A phenylalanine, flanked by a histidine and an aspartate in one of the target's loops, marked a site where greasy side chains lay close to acidic ones. The target was an HPr-rel-A system PqqD family peptide chaperone from an unclassified Sphingobium, possibly just one domain of it. All structures and binding outcomes here were computed, not measured.

The target sequence: MTVPTRYRAAPATDLIVRALDDITLIYHRPSSQTHMVASPVPEILDALRTTPLTAPLPEREGPGVGSERSEPPAHATQTPAQILTTLSTHFDLGDPATARPVIAAHLEEMVALGLIHRA

The starting nanobody: QVQLVESGGGLVQPGRSLRLSCAASGYNVGTGYPAWYRQAPGKQRELVASIPSDFMKRYADSVKGRFTISRDNGKNTVYLQMNSLKPEDTAVYYCNVRRGAYWGQGTQVTVSS

Predicted starting complex, target first:
């Protein structure tokens, strides 16, 4: 018996997200790396960020702001099943038994990139 | 130069099926956020289906369970399988990629007895 893995989006201050038409650029401040991602990664990240815990994330951040930062509000943790439910309010994912492993694989890829964390 | 060419439209009886194709050149449908829209006379163009990824699709409520969007990345082509067609499905169907940036010329679908 295993406890389902839980995931949490990286803190809002760790990421700068910019949508470009059909791709999304995500700058990860702690690693100084920029990731170019396509669907379903931005949609999964948004699902983790739309669960209420805190105030909404800023839509955009200005370049070159070198001010002190307060600790950002934490995002809720979610299981792959909960993320699937959230995505299904906006998308047709087909059979949940088929969709869940696909989502789980993307979640682990996103952990490796630093976009989300295991909780 | 991006080109999208729709085909497969026609006149069919209610309850029949049609398969629309959208062959793309100059743009990759695998990452381009492909979608099908339709426009009936006197109405605004409306989203019918989109396929941001192979496992994640979106459908208008009026077509759920009857229409299926798919793509073949090897042929750079997007499809719309339309089953159980109704007179209300009568419209010009347009292929779109890059979230509205590129459109095809449209293909007419007419569902009539």
């Amino acid at each position: 018996m295993t406890v389902p893995t839980r995931y949490r989006a990286a803190p809002a201050t760790d990421l700068i997200v910019r949508a470009l038409d059909d791709i999304t650029l995500i700058y990860h401040r702690p690693s100084s790396q920029t990731h170019m991602v396509a669907s379903p990664v931005p949609e999964i990240l948004d699902a983790l960020r739309t669960t209420p815990l805190t105030a909404p994330l800023p839509e955009r951040e200005g370049p070159g702001v070198g001010s002190e930062r307060s600790e950002p509000p934490a995002h809720a943790t979610q299981t792959p099943a909960q993320i699937l439910t959230t995505l299904s309010t906006h998308f047709d994912l087909g059979d949940p038994a088929t969709a869940r492993p696909v989502i789980a694989a993307h979640l682990e890829e996103m952990v490796a990139l630093g976009l989300i964390h295991r909780a | 130069q991006v080109q999208l060419v729709e085909s497969g439209g026609g006149l069919v009886q209610p309850g029949r099926s049609l398969r629309l194709s959208c062959a793309a050149s100059g743009y990759n449908v695998g990452t381009g956020y492909p979608a099908w829209y339709r426009q009936a006379p006197g109405k605004q163009r409306e989203l019918v289906a989109s396929i941001p990824s192979d496992f994640m699709k979106r459908y208008a409520d009026s077509v759920k369970g009857r229409f299926t969007i798919s793509r073949d990345n090897g042929k750079n082509t997007v499809y719309l399988q339309m089953n159980s067609l109704k007179p209300e499905d009568t419209a010009v169907y347009y292929c779109n990629v890059r979230r509205g940036a590129y459109w095809g010329q449209g293909t007419q679908v007419t569902v009539s007895s």

Numbering runs sequentially along each chain, without an antibody scheme. That phenylalanine was the target's Phe91. From the nanobody's CDR2, Met56 lay against it, Phe55 covered the neighbouring hydrophobic patch, and Lys57 and Tyr59 met target Asp92. Tyr27 in CDR1 hydrogen-bonded to target Asp22, while Arg98 and Arg99 in CDR3 engaged target Asp21.

The first candidate, with glutamate in place of Gly32, asparagine in place of Arg58 and lysine in place of Arg99, was predicted to weaken binding. Arg99 had hydrogen-bonded to the backbone of target Asp21, while the other two only grazed the target. No reliable pose emerged, but a glutamate near the target's Asp22 may have been repelled.

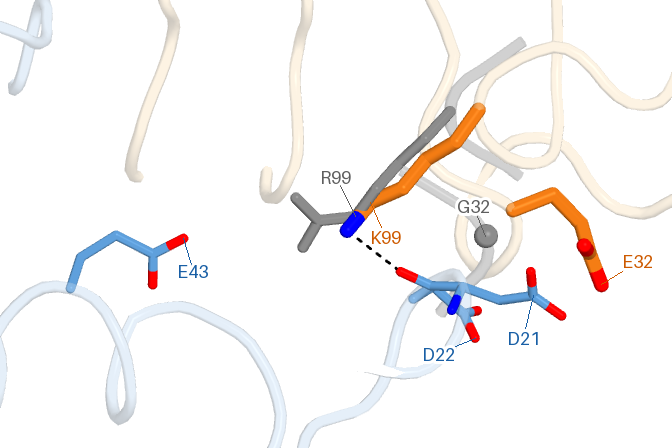
Lysine in place of Arg99 and glutamate in place of Gly32 near target Asp21, Asp22 and Glu43, with old side chains gray, new ones orange and target residues blue. Throughout, dashed lines are the polar contacts of just the one model drawn; the text follows the consensus of the predictions, so the two can differ.

Tyrosine in place of Lys57, with methionine in place of Arg98, also lowered predicted binding. Lys57 had bonded backbone to backbone with target Asp92, and Arg98 had formed a salt bridge with target Asp21. Methionine cannot pair with a charge, though without a dependable pose neither replacement could be singled out.

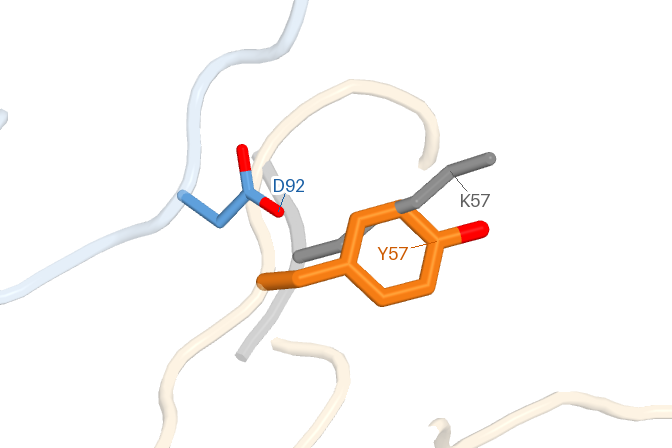
Tyrosine in place of Lys57, beside target Asp92.

Threonine in place of Phe55 and histidine in place of Arg99 were predicted to weaken binding greatly. The phenylalanine had rested on the target's Pro40, Leu93, Ala99, Val102 and Ile103. The new pose was uncertain, but a small, polar threonine would probably leave much of that patch uncovered.

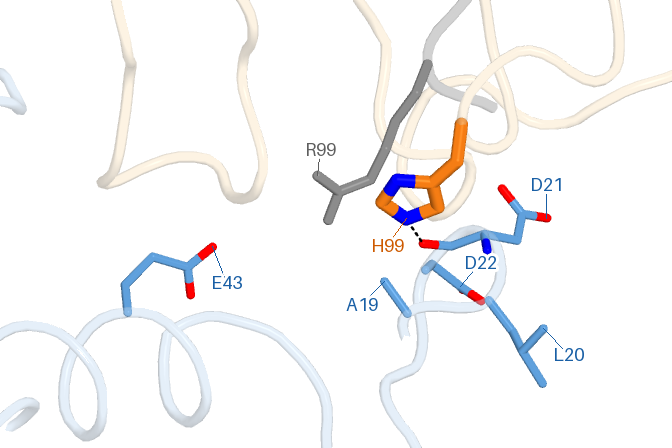
Histidine in place of Arg99, near target Leu20, Asp21 and Asp22.

With asparagine in place of Gly32 and glutamine in place of Arg98, predicted binding fell. Both put neutral amides by the target's Asp21 and Asp22, and glutamine could not keep the salt bridge. The candidate had no trustworthy pose to separate their effects.

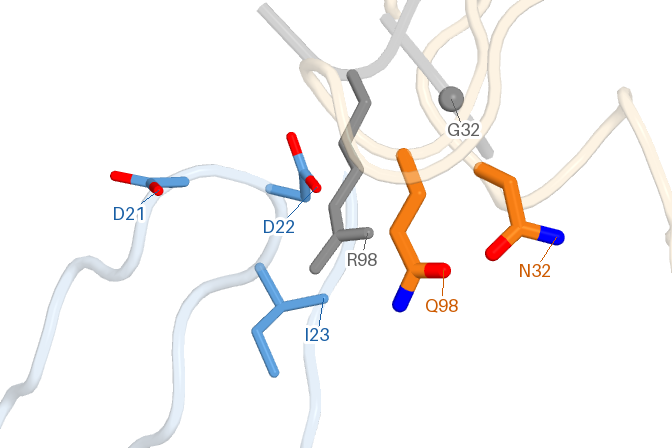
Glutamine in place of Arg98 and asparagine in place of Gly32, near target Asp21, Asp22 and Ile23.

Next came alanine in place of Gly32 and lysine in place of Ser53, which were expected to weaken binding. Ser53, in CDR2, had just brushed the target's Ser39 and Pro40. A long lysine may have been hard to accommodate there, although no pose was firm enough to tell.

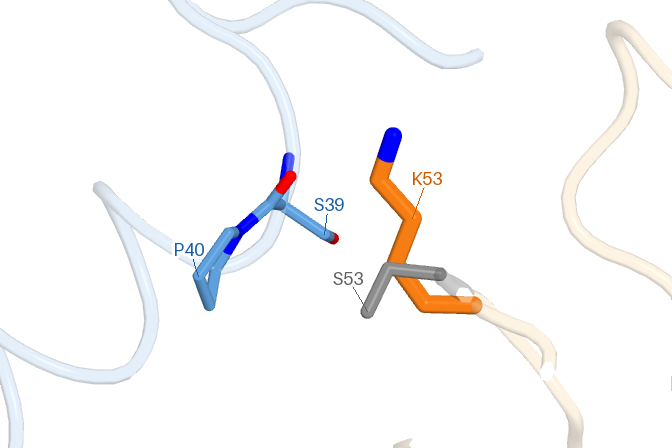
Lysine in place of Ser53, beside target Ser39 and Pro40.

Proline in place of Gly32, together with isoleucine in place of Pro52, was predicted to strengthen binding greatly. Both old residues had hardly reached the target. Now Pro32 lay against target Ser39, while Ile52 made a backbone hydrogen bond to that serine and packed against target Glu43 and Phe91. The nanobody's Tyr33 gained a hydrogen bond to Glu43 and its Met56 reached target Leu87, though Tyr27 lost its bond to Asp22.

Proline may have stiffened CDR1 while isoleucine filled space beside Phe91, but the credit belonged to the pair. This became the best design so far, and both replacements were carried forward.

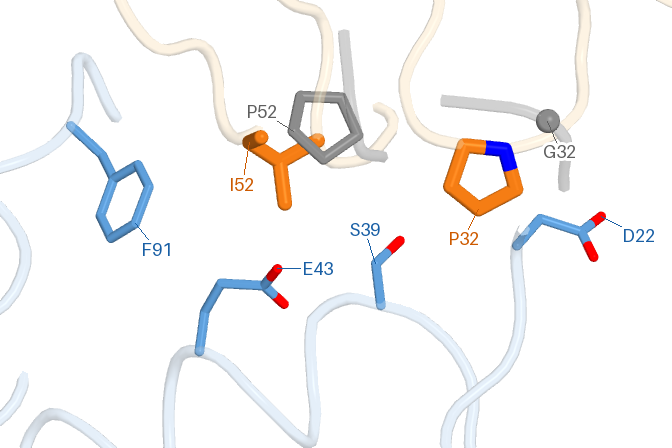
Isoleucine in place of Pro52 and proline in place of Gly32, with target Asp22, Ser39, Glu43 and Phe91.

Leucine in place of both Pro32 and Met56 caused a large drop in predicted binding. Pro32 had touched target Ser39, and Met56 had nestled among the target's Pro40, Glu43, Leu87, Phe91 and Leu93. With the pose unresolved, one possibility was that branched leucine fitted less well than flexible methionine; another was that it was too bulky at position 32.

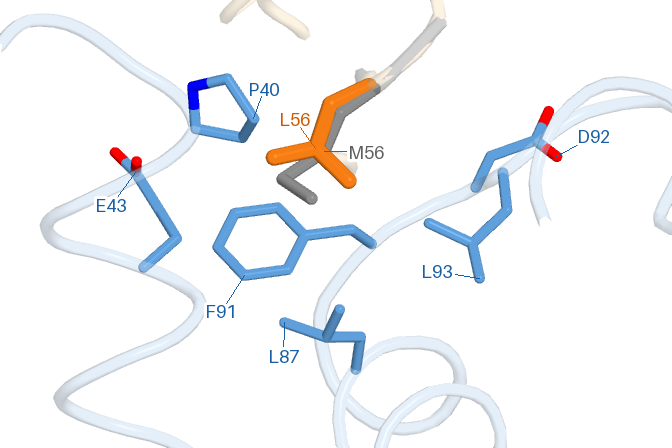
Leucine in place of Met56, among target Pro40, Glu43, Leu87, Phe91 and Leu93.

Tyrosine in place of Phe55 and histidine in place of Tyr59 left predicted binding about the same. Tyr55 touched the target's Thr98 and Val102, giving up most of the old patch, and His59 only skimmed target Asp92. The contacts did not explain why so little changed, and neither replacement was kept.

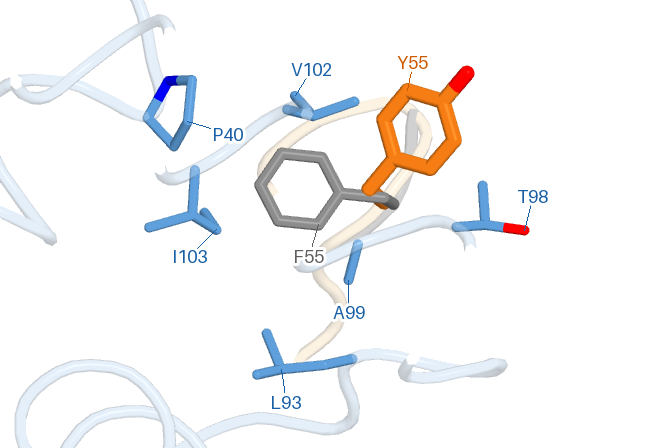
Tyrosine in place of Phe55, near target Pro40, Leu93, Thr98 and Val102.

A candidate with arginine in place of Tyr27, phenylalanine in place of Ile52 and arginine in place of Lys57 was predicted to strengthen binding. Position 27 went from a faint touch on target Asp22 to no steady contact, and Arg57 kept the backbone bond to target Asp92. Phe52 retained only the packing against target Phe91, a natural partner for an aromatic ring.

Elsewhere in the nanobody, Tyr33 traded target Glu43 for hydrogen bonds to Ser39 and its backbone, Pro32 shifted from Ser39 to Asp22, and Met56 lost Leu87. Ring packing, the new bonds or added positive charge near an acidic surface could each have contributed. All three replacements were kept in the new best design so far.

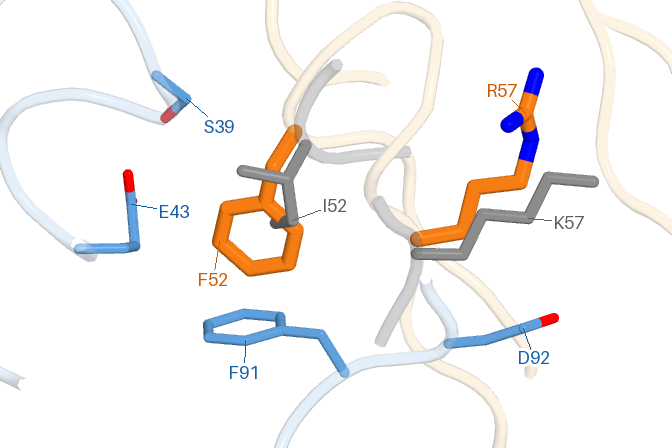
Phenylalanine in place of Ile52 and arginine in place of Lys57, with target Ser39, Glu43, Phe91 and Asp92.

Predicted binding weakened sharply with leucine in place of Tyr33, glycine in place of Arg58 and serine in place of Arg98. Tyr33 had bonded to target Ser39, Arg58 had bonded to the backbone of target His90 and leaned on Phe91, and Arg98 had salt-bridged both Asp21 and Asp22. No credible pose remained, perhaps because so many polar anchors were altered together.

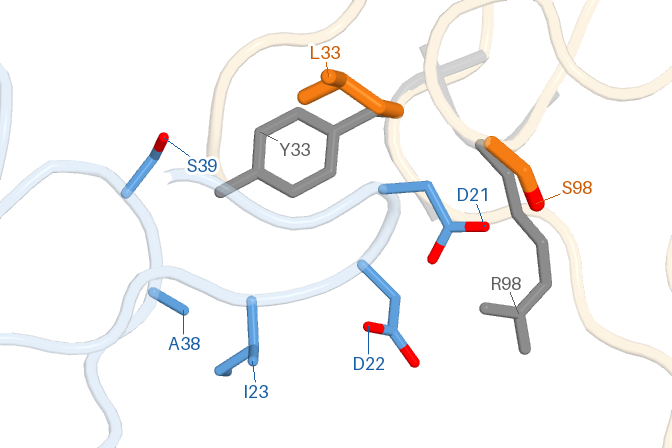
Leucine in place of Tyr33 and serine in place of Arg98, laid onto the earlier design's pose near target Asp21, Asp22 and Ser39.

Arginine in place of Ser53 and histidine in place of Phe55 were likewise predicted to weaken binding severely, leaving the pose in doubt. Ser53 had sat against target Ser39, where arginine might crowd. Histidine is smaller and more polar than phenylalanine, and probably suited the hydrophobic patch less well.

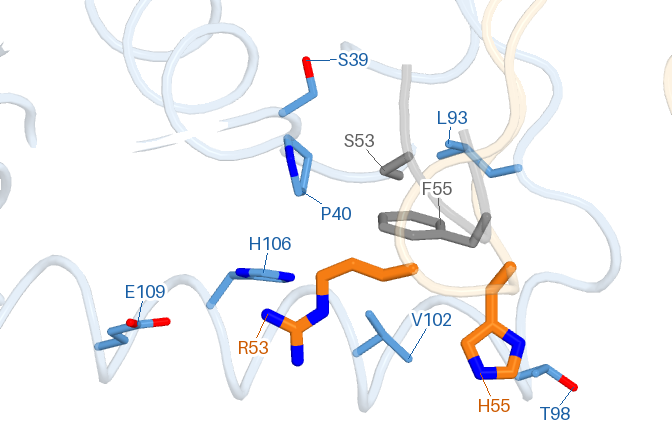
Histidine in place of Phe55 and arginine in place of Ser53, near target Ser39, Pro40, Leu93 and Val102.

For tyrosine in place of Arg58 and methionine in place of Arg99, the prediction was much weaker binding. The arginines had hydrogen-bonded to the target's backbone at His90 and Leu20, respectively. No convincing pose was found; losing long, positively charged hydrogen-bond donors at both ends of the site was a plausible cause.

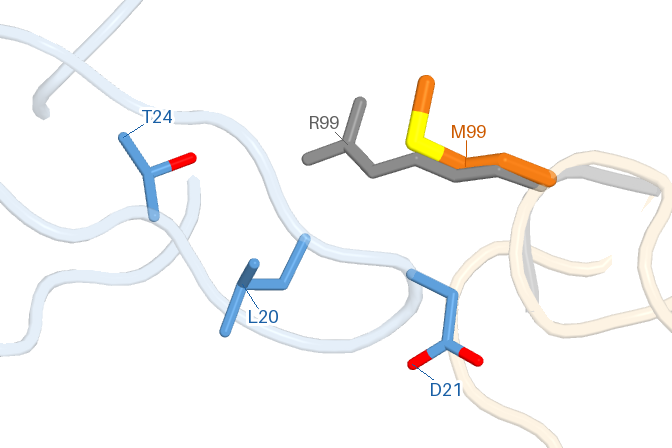
Methionine in place of Arg99, laid onto the earlier design's pose near target Leu20, Asp21 and Thr24.

Aspartate in place of Ser53 and methionine in place of Arg57 were predicted to weaken binding. Yet Asp53 still touched target Ser39, and Met57 still made the backbone bond to target Asp92. Contacts therefore offered no explanation, though both replacements made the nanobody more negative opposite an acidic site.

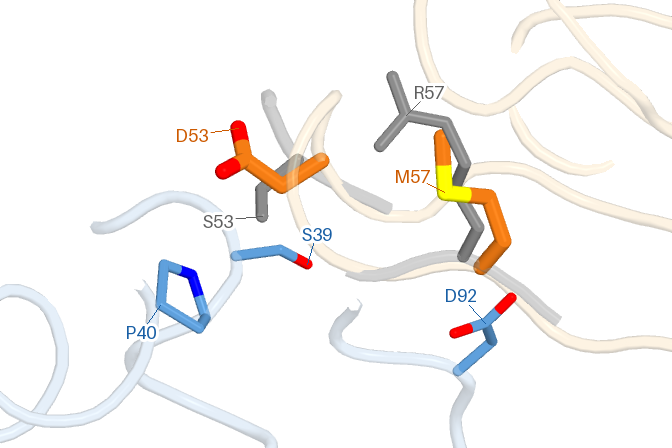
Methionine in place of Arg57 and aspartate in place of Ser53, with target Ser39, Pro40 and Asp92.

Aspartate in place of Tyr33, with glutamine in place of Tyr59, greatly reduced predicted binding. The rings had lain against the target's Asp22 and Ser39, and its Asp92, respectively. The pose was unreliable, but a short, negative side chain near Asp22 seemed a poor substitute for tyrosine's reach and hydrogen bonds.

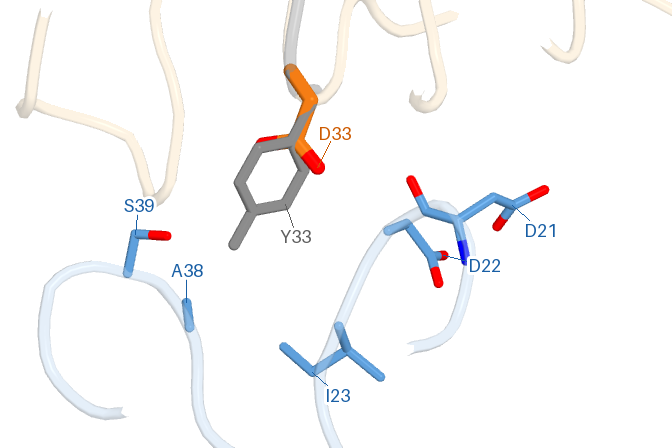
Aspartate in place of Tyr33, laid onto the earlier design's pose near target Asp21, Asp22 and Ser39.

Histidine in place of Tyr59 and tyrosine in place of Arg98 made little difference to predicted binding. His59 again skimmed target Asp92, and the nanobody's Arg58 lost its packing on Phe91. Tyr98 stayed against target Asp21 and Asp22 without salt bridges, suggesting that a large side chain could serve there even uncharged. The best design so far stood.

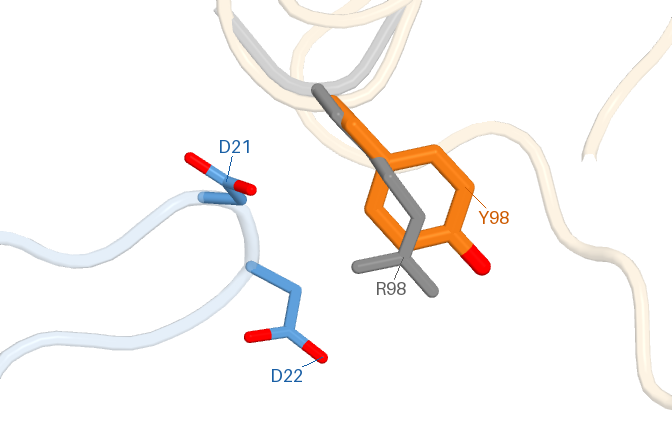
Tyrosine in place of Arg98, beside target Asp21 and Asp22.

With valine in place of Pro32 and leucine in place of Phe52, predicted binding held roughly steady. Val32 kept the contact with target Asp22, and Leu52 packed against target Glu43 as well as Phe91. The nanobody's Met56 regained Leu87 and Arg99 bonded to Thr24, while Arg58 lost its bond to His90. Apparently neither ring was essential, but the replacements were not adopted.

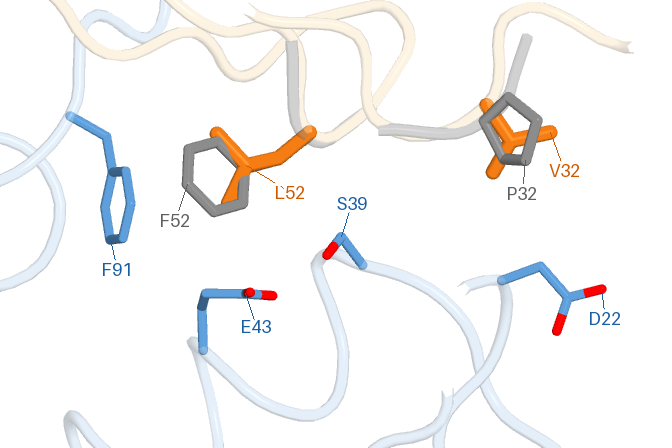
Leucine in place of Phe52 and valine in place of Pro32, with target Asp22, Ser39, Glu43 and Phe91.

The best design overall thus carried Arg27, Pro32, Phe52 and Arg57. It had a confidently modelled interface and was predicted to bind far more strongly than the start.

Its sequence: QVQLVESGGGLVQPGRSLRLSCAASGRNVGTPYPAWYRQAPGKQRELVASIFSDFMRRYADSVKGRFTISRDNGKNTVYLQMNSLKPEDTAVYYCNVRRGAYWGQGTQVTVSS

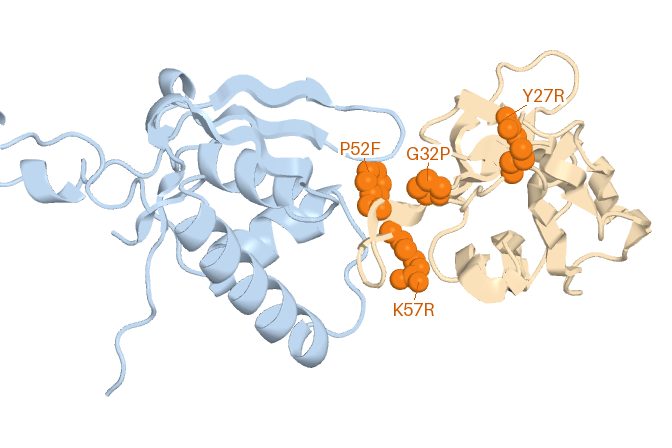
The final complex, target pale blue and nanobody pale orange, with side chains that differ from the start as orange spheres.

What did this target want? Although replacements always came in groups, the predictions favored a hydrophobic CDR2: phenylalanine, leucine or isoleucine at 52 against target Phe91, methionine at 56, and phenylalanine or tyrosine at 55 by target Val102. Around that core they favored compact proline or valine at 32, tyrosine at 33 and serine at 53 beside target Ser39, and a basic residue at 57 with an aromatic one at 59 by target Asp92. Arginines at 58 and 99 supplied bonds to the target's backbone, and 98 took arginine or tyrosine against target Asp21 and Asp22. The predictions argued against acidic residues at 32, 33 or 53, long side chains at 53, smaller polar ones at 55, and giving up the arginines at 58 and 99.